# Editing a minibinder against a bacterial FMN-binding protein

The target is a bacterial pyridoxamine 5'-phosphate oxidase-related, FMN-binding protein.

Target sequence: MNEVFSILQQNPVVGFATVDEHGNPQARAFQVMLIEDGKIYFCTGSGKCVYQQIQTHPYVAFTVTSPQYVSVRVEGTTQFVDDLALKERILEKNPTVKAIYQSADNPVFKIFYLEHGKAEIFDLSTLPPKRQNFTF

Starting minibinder: SRKLKKARKRLEKYLGDEVTSIIEEIVKNMEEKGKSLSEDRLESWVEEVVQVFSFADEDDDDDLDFAFLKVGQLLERYLSQ

Every structure here, and every verdict on whether an edit helped, hurt or left binding alone, came from computation rather than measurement.

## Contacts on the binder's second and fourth helices

The first mutant, N29E + D62R, was predicted to weaken binding relative to the starting design. On the binder's second helix, N29 had only grazed the target's P95, K98 and A99, while D62 on the fourth helix had formed a salt bridge with the target's R28. After the edits, the model could not place the binder with confidence. Setting one arginine opposite another plausibly turned attraction into repulsion, but N29E may have contributed too.

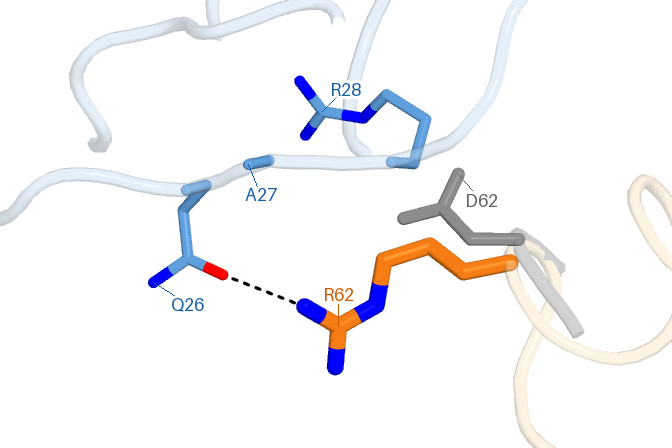
The D62R edit near target residues Q26, A27 and R28, with the old side chain in gray, the new one in orange and the target's residues in blue. Throughout, dashed lines are the polar contacts of just the one model drawn; the text follows the consensus of the predictions, so the two can differ.

E25V also left the binder less likely to bind, by the model. E25, on the second helix, had rested against A99 in a target helix, and with valine there was no reliable bound structure to inspect. A hydrophobic side chain might seem a natural partner for alanine, but glutamate can touch with its carbon stem while offering a charged tip to water, which may have suited this spot better.

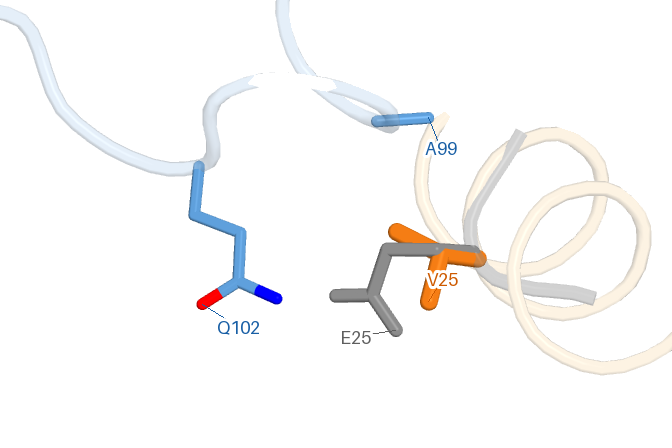
The E25V edit beside target residues A99 and Q102.

With L69H, predicted binding weakened. The binder's L69, on the fourth helix, had leaned on Q31 in a target strand, and the histidine version had no convincing placement on the target. A flat, polar ring was probably a poor substitute for an aliphatic side chain here.

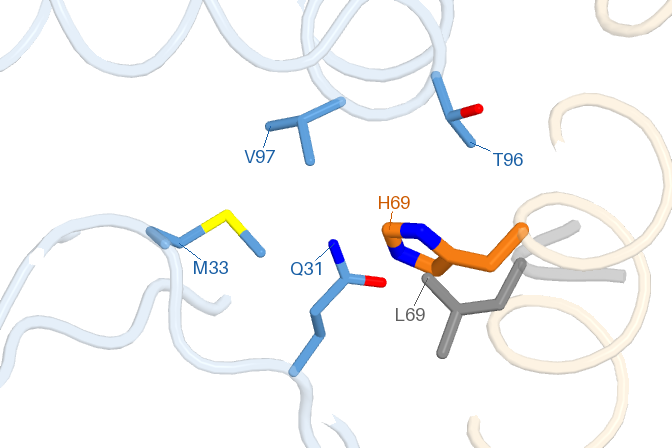
The L69H edit with target residues Q31, M33, T96 and V97.

L69I was predicted to strengthen binding greatly. Isoleucine kept the contact with the target's Q31 and also reached V13. Elsewhere, the binder's K33 gained a salt bridge with the target's E92, and its F68 met the target's T96. Isoleucine has the same atoms as leucine but branches closer to the backbone, so the gain likely came from a shape that seated the binder better. This mutant became the best design so far.

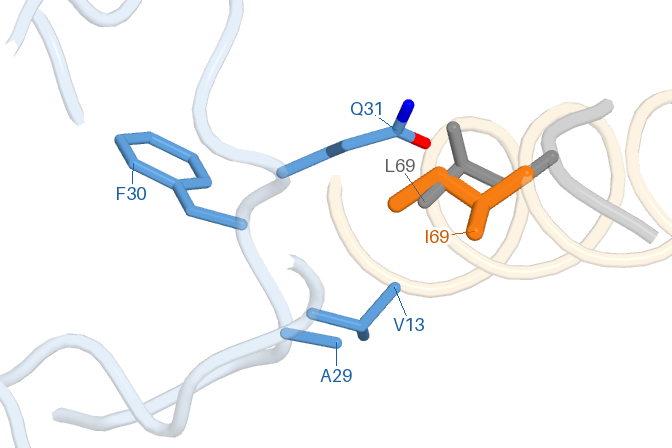
The L69I edit with target residues V13, A29, F30 and Q31.

## The fourth helix against the target's loop and strands

D65E, made on the L69I design, was much less likely to bind, by the model. Both aspartate and glutamate formed a salt bridge with K48, in a target loop. However, the binder's I22 lost touch with the target's I100, and the bridge from binder K33 to target E92 disappeared. Glutamate is one carbon longer, and accommodating that length may have shifted the binder at the expense of distant contacts.

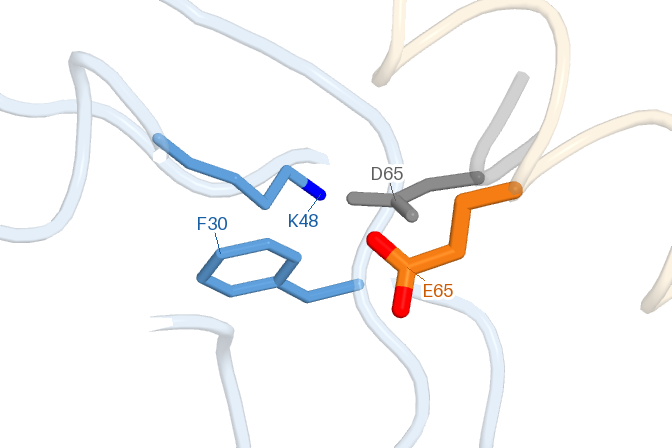
The D65E edit near target residues F30 and K48.

For D61L, the model predicted far weaker binding. Leucine lay against the target's K48, as the aspartate had. The binder's D62 picked up a salt bridge with that lysine, and its N29 settled against the target's P95. Yet the contacts that had arrived with L69I all vanished: binder K33 with target E92, F68 with T96, and I69 with V13. Removing a negative charge beside the lysine may have pulled the interface into a less favorable arrangement.

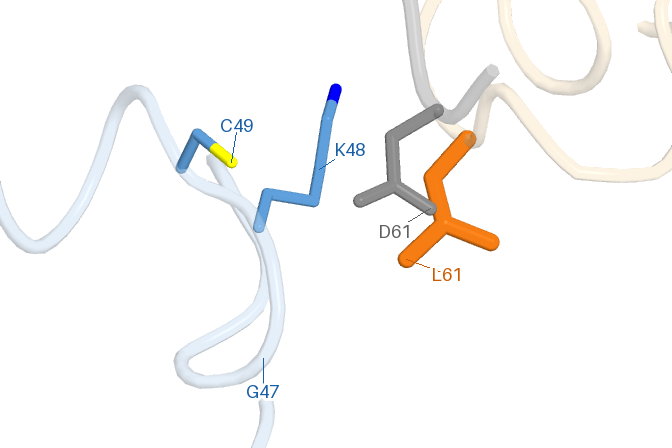
The D61L edit alongside target residues G47, K48 and C49.

I69A was predicted to weaken binding sharply. Where isoleucine had sat firmly against the target's V13 and Q31, alanine only brushed Q31 and T96. The binder also lost K33's salt bridge to the target's E92 and F68's contact with the target's T96. A lone methyl group was apparently too small to fill the space, so the L69I design remained the best so far.

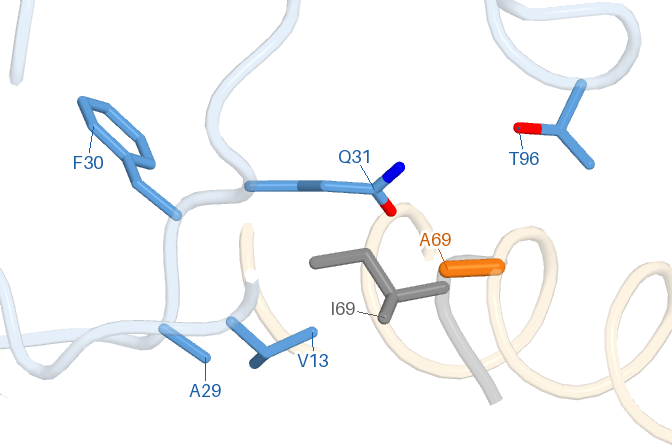
The I69A edit with target residues V13, A29, F30, Q31 and T96.

## Around the two contact helices

The mutant K28R + K70V was more likely to bind, by the model. Neither binder position, 28 on the second helix or 70 on the fourth, made lasting contact with the target before or after. Nearby, though, the binder's I69 gained a contact with the target's A29, and its Q73 reached the target's V13. The effect was presumably indirect, perhaps a small adjustment of the helices, and neither edit can be credited alone. Both joined L69I in the best design so far.

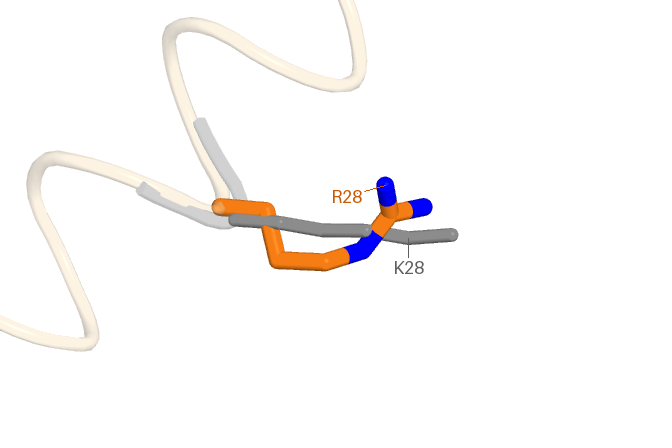
The K28R edit on the binder, with no target residue close enough to be drawn.

E25L + F68L brought a large drop in predicted binding. The binder's residue 25 switched from the target's A99 to P95, while leucine at 68 kept phenylalanine's partners on the target, T96 and I100, and added V97. Meanwhile, the second helix loosened: I22 left the target's I100, M30 left its P95, and N29 lost a hydrogen bond to the P95 backbone. Those losses may have outweighed the new contacts, though the blame cannot be divided between the edits.

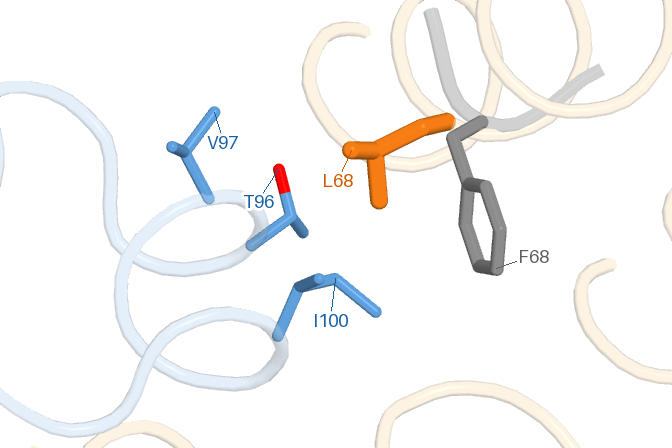
The F68L edit with target residues T96, V97 and I100.

E25F was predicted to make binding much weaker. Phenylalanine kept glutamate's contact with the target's A99 and extended to K98. Once again, the binder's N29 lost its hydrogen bond to the backbone of the target's P95, and M30 came away from that proline. Hydrophobic side chains at 25 seemed to disturb how the rest of the helix lay.

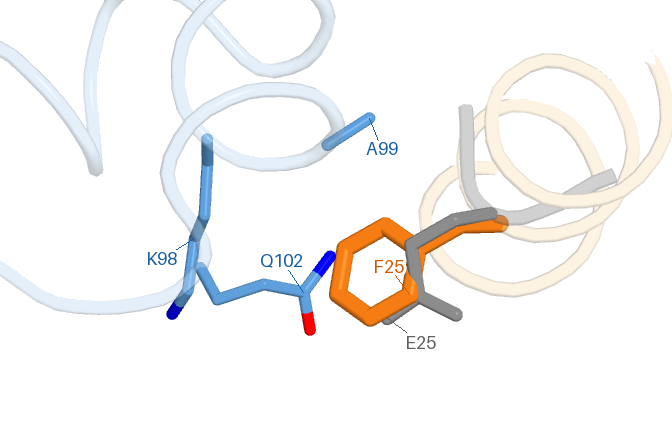
The E25F edit beside target residues K98, A99 and Q102.

F66A made the design less likely to bind, by the model. The binder's F66, on the fourth helix, had covered A29 in a target strand, whereas alanine had no consistent partner. The target's alanine projects very little, so the binder probably needed a large side chain to reach it.

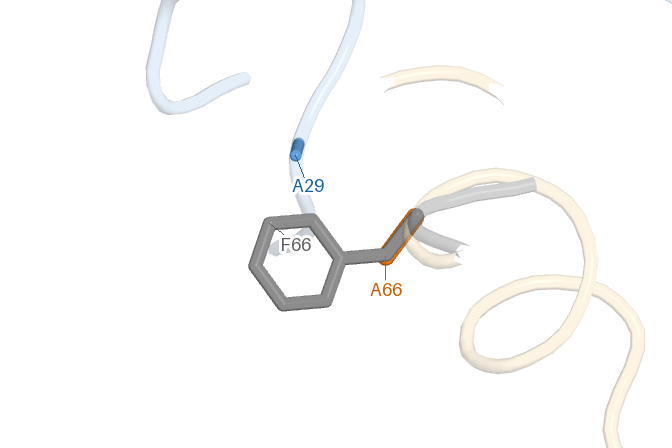
The F66A edit opposite target residue A29.

For D65E + I69V, binding was predicted to weaken severely. The binder's D65 had lain along the target's K48 and paired with its charge, and I69 by now touched the target's V13, A29, F30 and Q31. The mutant gave no trustworthy complex. Valine may have underfilled isoleucine's space, but D65E had already fared badly alone, so this said little about valine itself. Neither edit was kept.

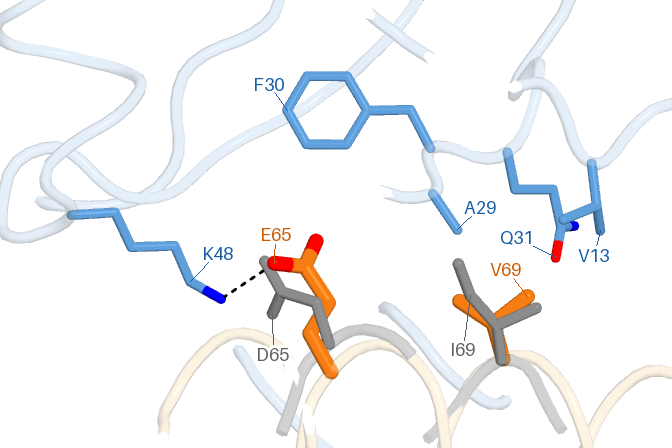
The D65E + I69V edits with target residues V13, A29, F30, Q31 and K48.

## The second helix along the target's P95 and A99

M30W was predicted to strengthen binding. Tryptophan lay against the target's P95, as methionine had, and the neighboring binder residue N29 now pressed against that proline too. Aromatic rings often stack well on proline, and the broad indole may have given it a better surface to rest on. M30W was carried into the best design so far, alongside K28R, L69I and K70V.

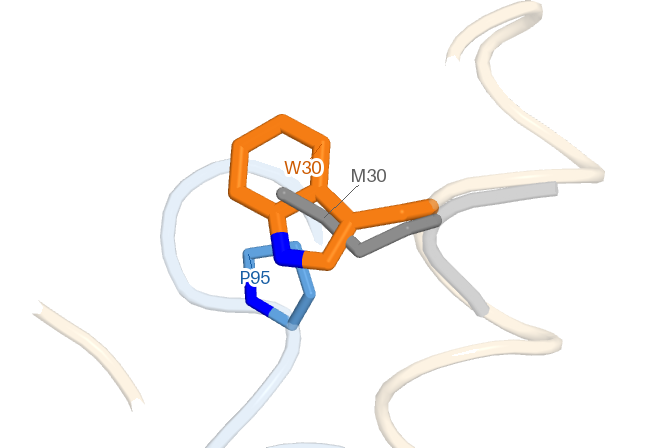
The M30W edit against target residue P95.

By the model, E25W was far less likely to bind. Tryptophan held on to glutamate's partner, the target's A99, and reached Q102 as well, but farther along the helix the binder's K33 lost contact with the target's P95. As with phenylalanine, a new local contact came with a loss around the proline, again suggesting that this position suited a polar side chain.

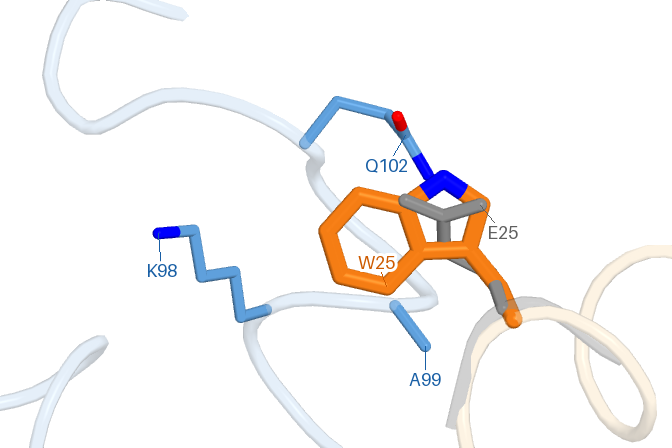
The E25W edit beside target residues K98, A99 and Q102.

E32Y left predicted binding essentially unchanged and was not kept. The binder's E32 had only skimmed the target's K98, and tyrosine found no stable contact. This position on the second helix seemed too peripheral for either the charge or the ring to matter much.

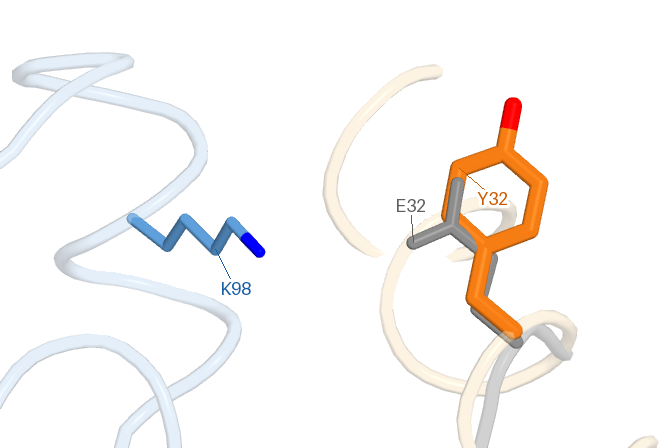
The E32Y edit near target residue K98.

W30V was predicted to weaken binding. Valine still touched the target's P95, but the binder's K33 no longer did. Both valine and methionine thus fared worse than tryptophan, consistent with the proline favoring a broad ring over a smaller hydrophobic side chain.

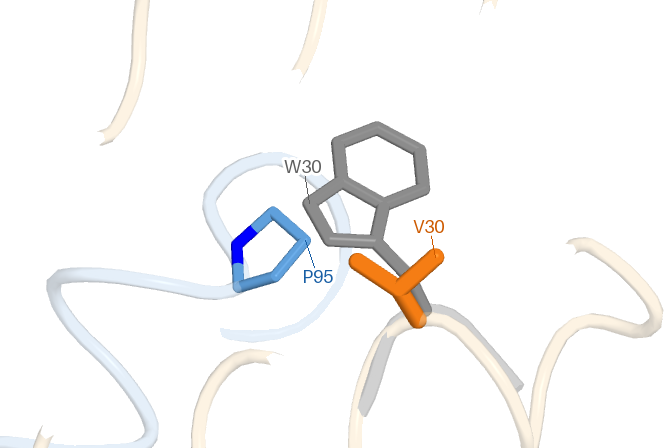
The W30V edit against target residue P95.

## The complete interface

The best design overall carried K28R + M30W + L69I + K70V. By the model, it was far more likely to bind than the starting design, and its interface was predicted with confidence.

Final minibinder: SRKLKKARKRLEKYLGDEVTSIIEEIVRNWEEKGKSLSEDRLESWVEEVVQVFSFADEDDDDDLDFAFIVVGQLLERYLSQ

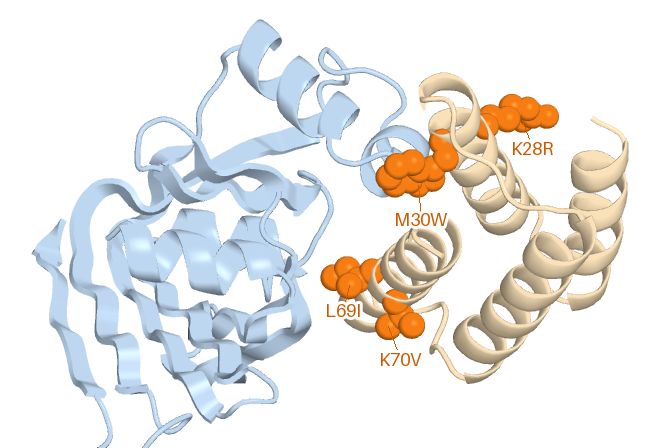
The whole final complex, with the target in pale blue, the binder in pale orange and the side chains that differ from the start as orange spheres.

## What this target wants from a binder

On the binder's fourth helix, the predictions favor isoleucine at 69, fitted against the target's V13, A29, F30 and Q31, over leucine, histidine or alanine. They also favor a large side chain such as F66 over the target's A29. Facing the target's K48 and R28, they favor keeping the aspartates at binder positions 61, 62 and 65, though 62 was changed only in a pair. At 65, even glutamate was a poor substitute.

On the second helix, the predictions favor tryptophan at 30 against the target's P95, and glutamate at 25 beside its A99. The binder's N29 and K33 hydrogen-bonded to the target's backbone at P95 and E92, while I22, I26 and the fourth helix's F68 covered the patch formed by the target's T96, A99 and I100. None of these five was varied alone, so their ideal side chains remain open. Away from direct contact, the model favored the binder's R28 and V70 as a pair.

The predictions argue against hydrophobic replacements at binder position 25, leucine at 61, and small side chains at 30, 66 or 69. They also warn against judging an edit by its own contacts: several kept or added a partner yet were predicted to weaken binding, while contacts elsewhere fell away.